Mutating an antibody Fv against an acyl carrier protein

The target is an acyl carrier protein from Planctomycetota: MVLDQVRACMAKALKLDPSAVGSVNLNTTAADLPGWTSVTHLALVLELETAFKIRFDNDEIVSLGSVEAIMEALSRKGITQ

The starting Fv, numbered sequentially along each chain: VH: EVQLVESGGGLVQPGGSLRLSCAASGFTFRNHDMHWVRQAPGKGLEWVGLITPYSGEAIYDPKFQDRATISADNSKNTAYLQMNSLRAEDTAVYYCAREGLFRLDYWGQGTLVTVSS VL: DIQMTQSPSSLSASVGDRVTITCRASRDIDGRLNWYQQKPGKAPKVLIYYTSHLQEGVPSRFSGSGSGTDYTLTISSLQPEDFATYYCLQIFESPQTFGQGTKVEIK

Folding the sequences together gives this model.
């Protein structure tokens, strides 16, 4: 499932507890999670690029501040469940 | 309704100290880096440093590091800037600002510090 | 430290003019450049972040572009409320550093 892979990337980049990973859903934004800062956001983007074998351009990177935005961007790159 | 309110400014003699406060409301305080930026009268903006309330880690412009301490109290939703050994060139309006991803998206109205004999 | 040099330091313009302000970094900042507007007696507010992204609520006459060391803020048709001082800020490394500012005045 793409969402589960996104959760795994977030857990690694944002250093989330395994128990906190399950609460991540489509409504989760950077404002909702401690540790989702500009620096860790760039780490998250790298994890997503590695996991899904894609590249985000700078415009995309800035817009990925929610799980919904991440899922939509992956879908536009042909990554679906 | 994000709000940031600075306080603690005023007149201080050279060599004195001040502690500035930035009271935050309308958002989850510990999820946002908080920046301090100052502006001397008639001059440009100058970055002082930031605090990550989530971790308690602060980062400074090195020219302030010896005499500034930036901190946060998550129970009060408040960031602080402690300045010691104040000089005339520290006269400025001091702003706090909240970091959204990649920008300072909300600013307080500032508090004036005047260092004068 | 990364030095940010704005040009011009001031300019005079009329309502309706196209205004361009430039910011040059002393080193490559990989697009991590913001633009702020400040009116007298007020706090700054963000216009553009990460080179070209328009902050919510900012009019579309504002735009940003650039790469590497060279960045530009453009106001396509200057309005009365746009007379202010504009600052760039690099967020690539600490200490973050502002340009010296560009004052836009009524001609």
């Amino acid at each position: 499932m793409v969402l589960d892979q996104v959760r795994a990337c977030m857990a690694k980049a944002l250093k989330l507890d395994p128990s906190a990973v399950g609460s991540v859903n489509l409504n989760t934004t950077a404002a909702d999670l401690p540790g989702w800062t500009s620096v860790t956001h760039l780490a998250l983007v790298l994890e997503l690029e590695t996991a899904f074998k894609i590249r985000f351009d700078n415009d995309e990177i800035v817009s990925l501040g929610s799980v919904e935005a991440i899922m939509e961007a992956l879908s536009r790159k042909g990554i679906t469940q | 309704e994000v709000q940031l309110v600075e306080s603690g400014g005023g007149l201080v003699q050279p060599g004195g100290s001040l502690r500035l406060s930035c009271a935050a409301s309308g958002f989850t305080f510990r999820n946002h880096d908080m920046h301090w930026v100052r502006q001397a009268p008639g001059k440009g903006l100058e970055w002082v440093g930031l605090i990550t309330p989530y971790s308690g880690e602060a980062i400074y412009d090195p020219k302030f590091q010896d005499r500034a301490t930036i901190s946060a109290d998550n129970s009060k939703n408040t960031a602080y800037l402690q300045m010691n050994s104040l000089r005339a060139e520290d006269t400025a309006v001091y702003y706090c600002a909240r970091e959204g991803l990649f920008r300072l998206d909300y600013w307080g109205q500032g508090t004036l510090v005047t260092v004068s004999s | 430290d990364i030095q940010m040099t704005q040009s011009p330091s001031s300019l005079s313009a009329s309502v309706g003019d196209r205004v361009t302000i430039t910011c040059r970094a002393s080193r490559d900042i990989d697009g991590r450049l913001n633009w702020y507007q400040q009116k007298p007696g007020k706090a700054p507010k963000v216009l553009i972040y990460y080179t070209s992204h328009l902050q919510e609520g900012v009019p579309s006459r504002f735009s940003g572009s650039g790469s590497g060391t060279d960045y530009t803020l453009t106001i396509s048709s200057l309005q009365p409320e746009d007379f202010a001082t504009y600052y760039c800020l690099q967020i690539f490394e600490s200490p973050q550093t502002f340009g010296q500012g560009t004052k836009v005045e009524i001609k």

All structures and outcomes here are computed predictions, plausible but untested by experiment.

The first variant combines VH N31V/L101K with VL R32F. In the starting design, our initial baseline, VH N31 hydrogen-bonds to the target's A31 backbone and rests on its P34. VH L101 lies against target A30, T37 and H41, and VL R32 against target L42. The modelled interface deteriorates sharply. No reliable pose emerges, so contacts cannot explain why, though burying a charged lysine may be costly.

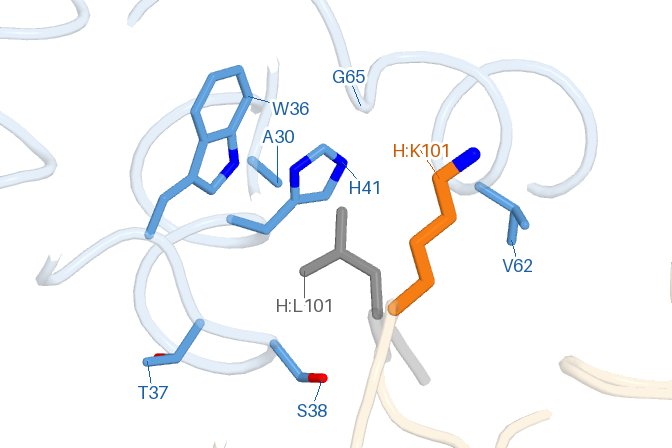
VH L101K laid onto the starting pose, with the old side chain gray, the new one orange, and target residues including A30, T37 and H41 blue. Throughout, dashed lines are the polar contacts of just the one model drawn; a bond that most other predictions lack is treated as absent in the text.

Next, VH N31T alone changes the asparagine beside target A31 and P34. The modelled interface is essentially unchanged, and the baseline stays. Threonine keeps the hydrogen bond and adds contact with target L33, suggesting that either small polar residue serves in this setting.

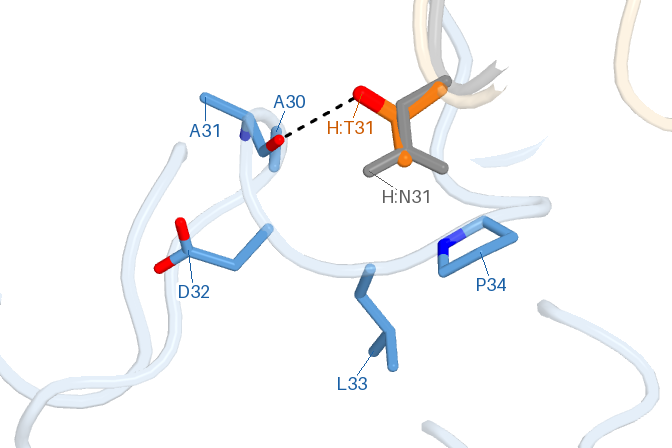
VH N31T with target A31, L33 and P34.

VH R30K exchanges the arginine resting on target P34 for another positive residue. This leaves the modelled interface about level, and arginine is retained. Lysine only grazes the proline, so the arginine's packing probably contributes little.

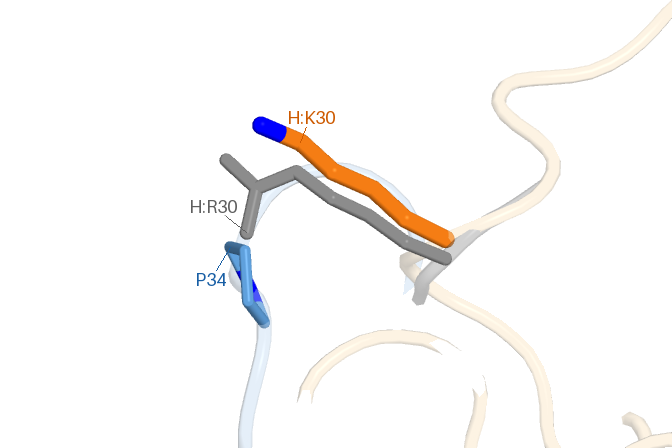
VH R30K beside target P34.

VH N31T/E99D/F102L joins the threonine mutation to two in CDR-H3. VH E99 and the backbone of VH F102 hydrogen-bond to target S38, while the phenylalanine packs against target S38, H41, L42 and V62. The modelled interface improves, making this the baseline. Both shorter CDR-H3 residues preserve those contacts, and VL Y50 gains target L42, although VL H53 loses target D59. Smaller side chains may seat the loop more comfortably, but no single mutation can be credited.

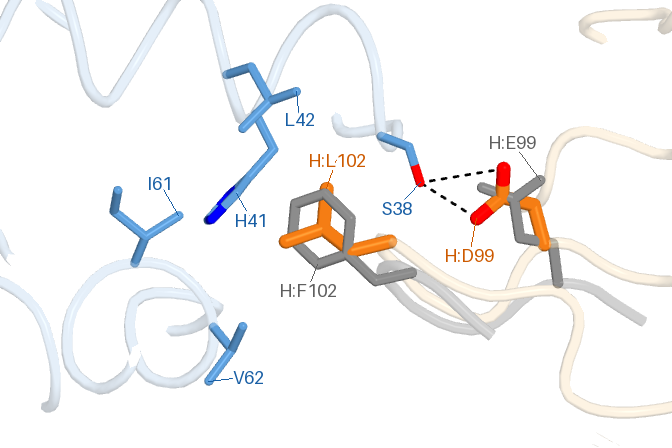
VH E99D/F102L with target S38, H41, L42 and V62.

VH Y54R and VL S52R replace a tyrosine lying on target P34 and G35 and a serine brushing target D59. Here the modelled interface deteriorates. VH R54 hydrogen-bonds to the backbone of target L14 and K15, and VL R52 forms a salt bridge with target D59, while VL Y50 leaves target L42. The new polar bonds may not repay the cost of desolvating and ordering two arginines.

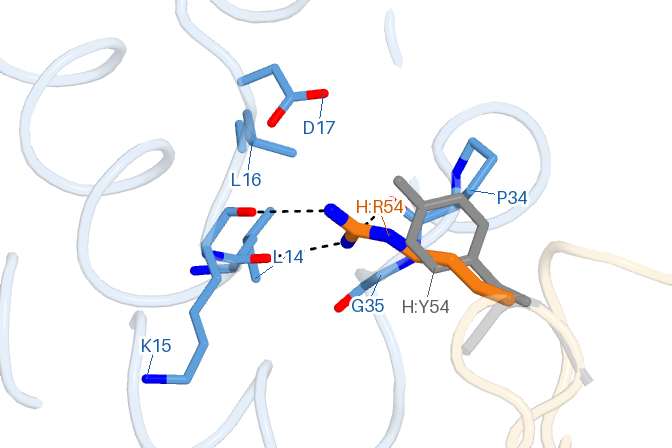
VH Y54R with target L14, K15, P34 and G35.

VH Y54N/L101I/R103K alters that same tyrosine, the leucine against target A30, T37 and H41, and an arginine without a stable target contact. A large deterioration of the modelled interface follows. VH N54 keeps target P34 but loses G35, VH I101 adds target W36, and VH K103 skims target S38. Losing the aromatic ring or moving the leucine's branch point could spoil the fit, though the contacts hardly explain so large an effect.

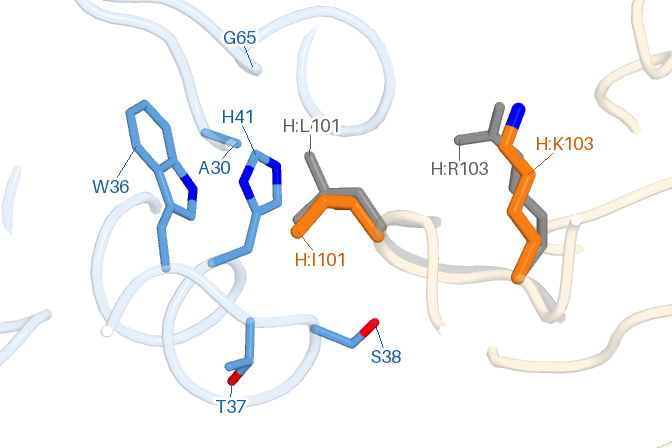
VH L101I/R103K with target A30, W36, T37, S38 and H41.

VH D99E with VL H53N lengthens the acid bonded to target S38 and replaces the histidine on target V62. The modelled interface deteriorates. Glutamate adds a bond to the target's S38 backbone and asparagine still meets its V62, so the contacts offer no clear cause.

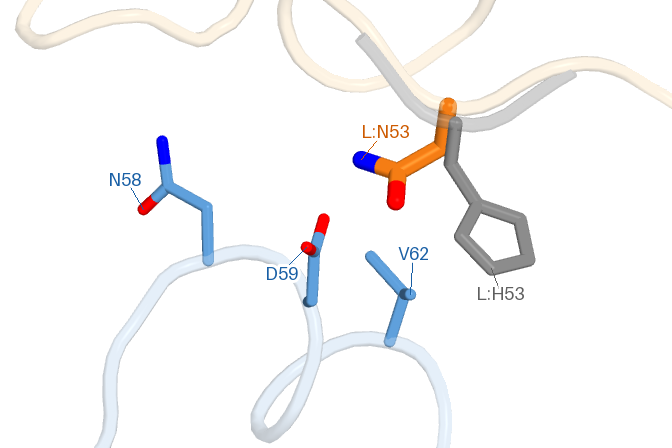
VL H53N with target N58, D59 and V62.

VH R30L and VL S94T change the arginine on target P34 and a serine with no persistent target contact. The modelled interface improves, and both mutations enter the baseline. VH L30 still covers the proline, and its backbone now bonds to that of target G35. Nearby, VH D33 gains hydrogen bonds to target T37 and the backbone of S38 and V39, although some packing on target T37 and L42 is lost. VL T94 remains unengaged. Leucine may let CDR-H1 settle closer, but it is not tested alone.

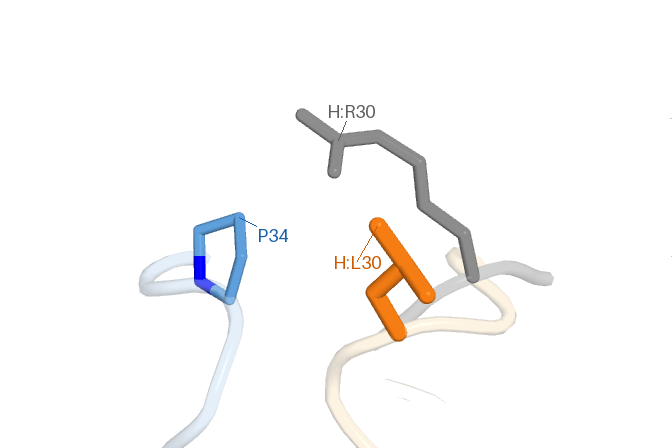
VH R30L beside target P34.

VH T31W/D33L puts hydrophobic residues in place of the threonine now against target A31, D32 and L33 and the aspartate bonded to target T37, S38 and V39. The modelled interface deteriorates severely, leaving no dependable pose. Target S38 and V39 begin a helix, where exposed backbone amides typically welcome a carboxylate. Leucine cannot accept their hydrogen bonds, and tryptophan may be too bulky; either could be responsible.

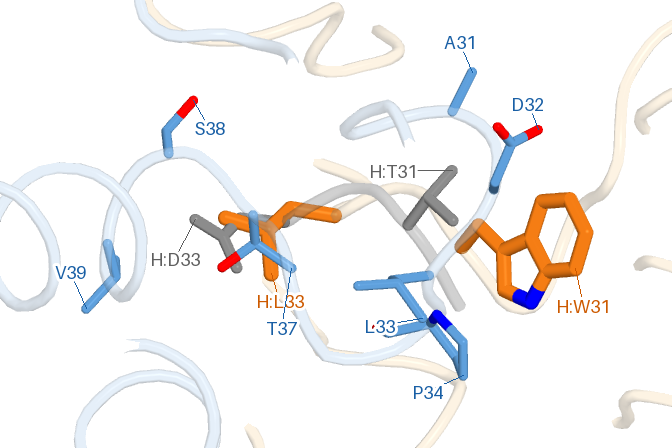
VH T31W/D33L with target A31, D32, L33, T37, S38 and V39.

VH E57D with VL G31N shortens an acid lacking a steady target partner and replaces a glycine that just reaches target N58. The result is a deterioration of the modelled interface, even though VL N31 packs against that residue and hydrogen-bonds to it. The contacts do not account for this; perhaps the loop needs glycine's backbone freedom.

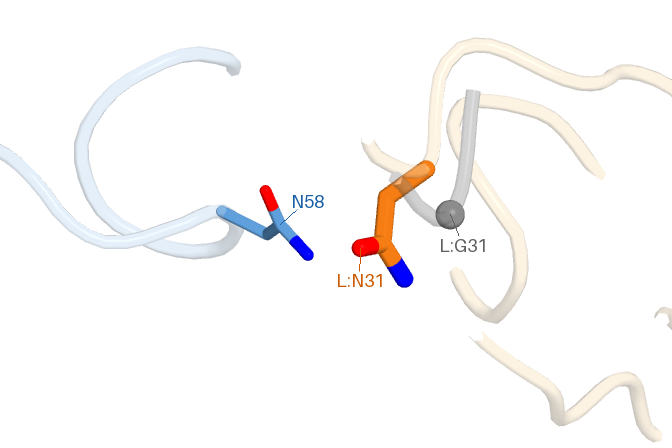
VL G31N beside target N58.

VH L30I/T31N changes the leucine engaging target P34 and G35 and the threonine along target A31 to L33. The modelled interface deteriorates greatly. Asparagine bonds to the target's A31 backbone, but the bond to its G35 disappears, as do those from VH D33 to the start of the helix. Since asparagine and threonine are interchangeable in the starting design, the cause may be isoleucine's branching or a preference for threonine that arises only in the current loop arrangement.

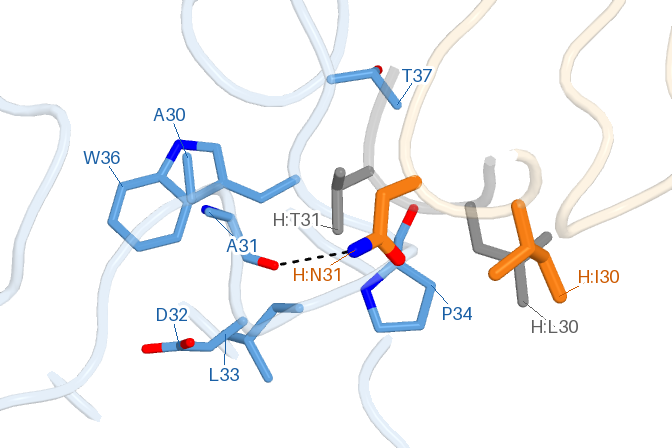
VH L30I/T31N with target A31, L33, P34 and T37.

VH L50F comes with VL G31N/Y50N. In the baseline, VH L50 touches target V39, VL G31 grazes target N58, and VL Y50 spreads over target N58, I61 and V62. The modelled interface deteriorates. Both asparagines contact target N58, but VL N50 loses target I61, and phenylalanine scarcely meets target V39. CDR-H1 also loses bonds to target G35, T37 and S38. Poorer packing may shift the whole Fv.

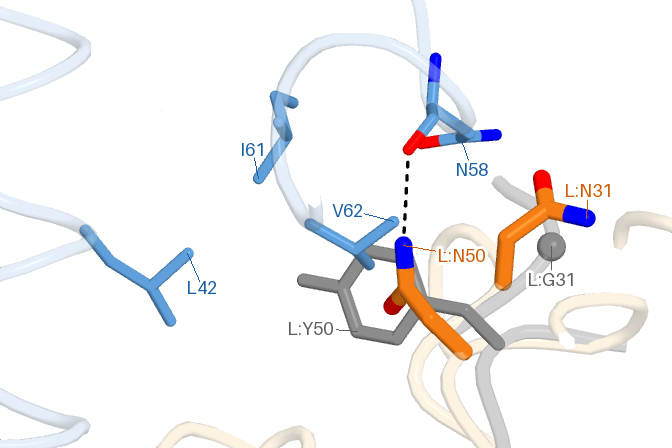
VL G31N/Y50N with target N58, I61 and V62.

VL H53N now appears alone, at a histidine that in this baseline hydrogen-bonds to target D59 and packs against both it and V62. With this mutation the modelled interface deteriorates. Asparagine makes only glancing contact with either residue, which suggests that the histidine ring's reach and breadth matter.

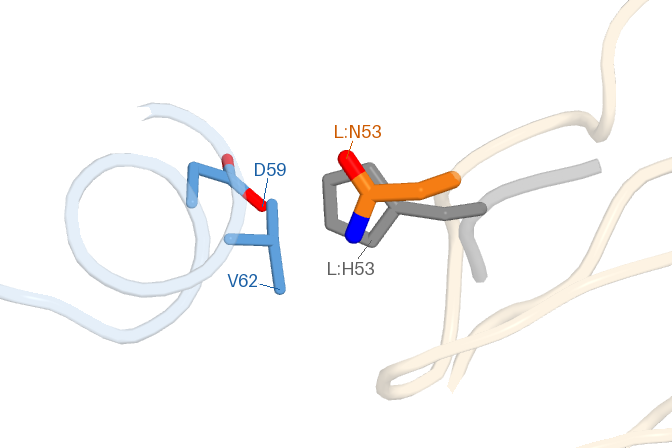
VL H53N with target D59 and V62.

VH T31N/L102F restores two starting residues, replacing the threonine along target A31 to L33 and the leucine against target S38, L42 and V62. The modelled interface deteriorates steeply. Asparagine bonds to target A31 without threonine's packing, and phenylalanine trades packing on target S38 for H41. VH L30 loses target P34 and G35, and VH D33 its bond to target S38. The two heavy-chain loops may depend on each other for their fit.

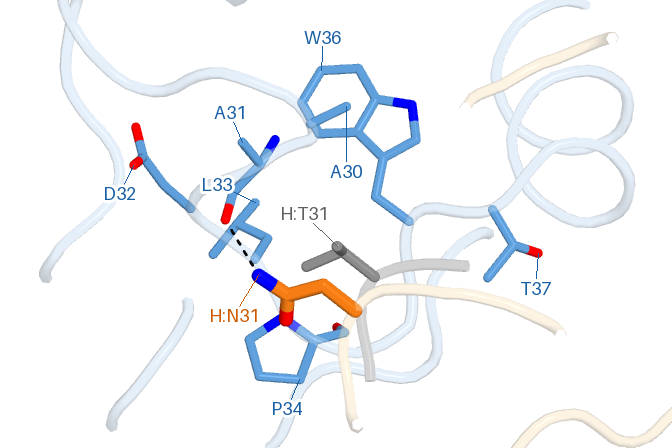
VH T31N with target A31, D32, L33 and P34.

VH S55L replaces a CDR-H2 serine that has no lasting contact with the target. The modelled interface improves, and the variant becomes the baseline. Leucine packs against target K15, probably using the lysine's hydrocarbon stem to extend the interface without disturbing existing bonds.

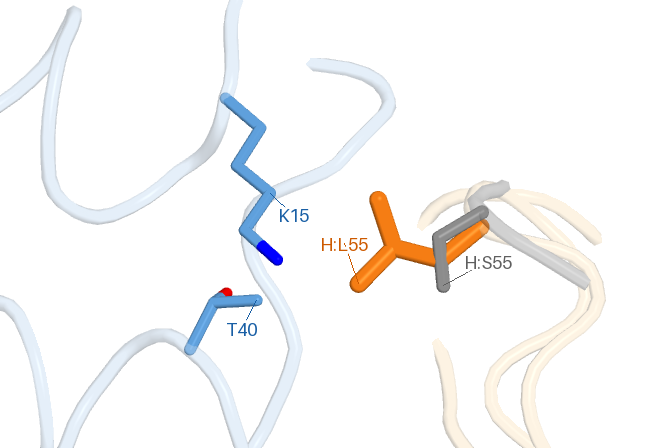
VH S55L with target K15 and T40.

The best design carries VH R30L/N31T/S55L/E99D/F102L and VL S94T, and its confidently modelled interface is greatly improved over the start: VH: EVQLVESGGGLVQPGGSLRLSCAASGFTFLTHDMHWVRQAPGKGLEWVGLITPYLGEAIYDPKFQDRATISADNSKNTAYLQMNSLRAEDTAVYYCARDGLLRLDYWGQGTLVTVSS VL: DIQMTQSPSSLSASVGDRVTITCRASRDIDGRLNWYQQKPGKAPKVLIYYTSHLQEGVPSRFSGSGSGTDYTLTISSLQPEDFATYYCLQIFETPQTFGQGTKVEIK

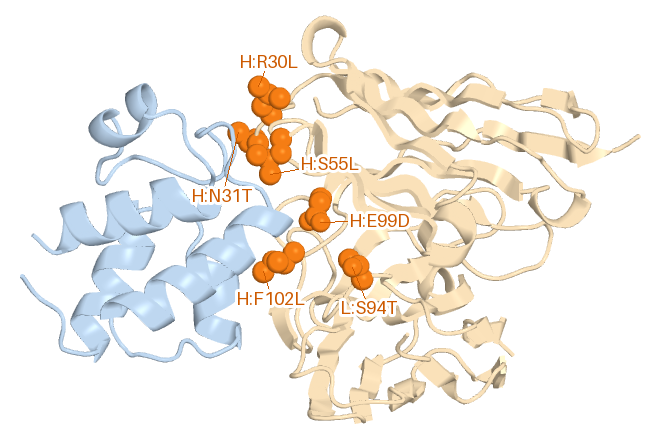
The final complex, with the target pale blue, the binder pale orange and the mutated side chains as orange spheres.

Against this target, the predictions favor a polar center surrounded by close packing. Aspartates at VH 33 and 99, together with the CDR-H3 backbone, hydrogen-bond to the target's T37 to V39 segment. Leucines suit the surroundings: VH 30 on target P34, VH 50 on target V39, VH 55 on target K15, VH 101 on target A30 and H41, and VH 102 on target L42 and V62. A compact threonine fits VH 31. Rings are favored at VH 54, over target P34 and G35, and at VL 49, 50 and 53, along the target's N58 to V62 helix.

The predictions disfavor replacing the rings at VH 54, VL 50 or VL 53 with asparagine, adding positive charges at packing positions, and disturbing the CDR-H1 hydrogen bonds, although most of this evidence comes from combined mutations. An extra hydrogen bond or salt bridge is not by itself a sign of stronger predicted binding.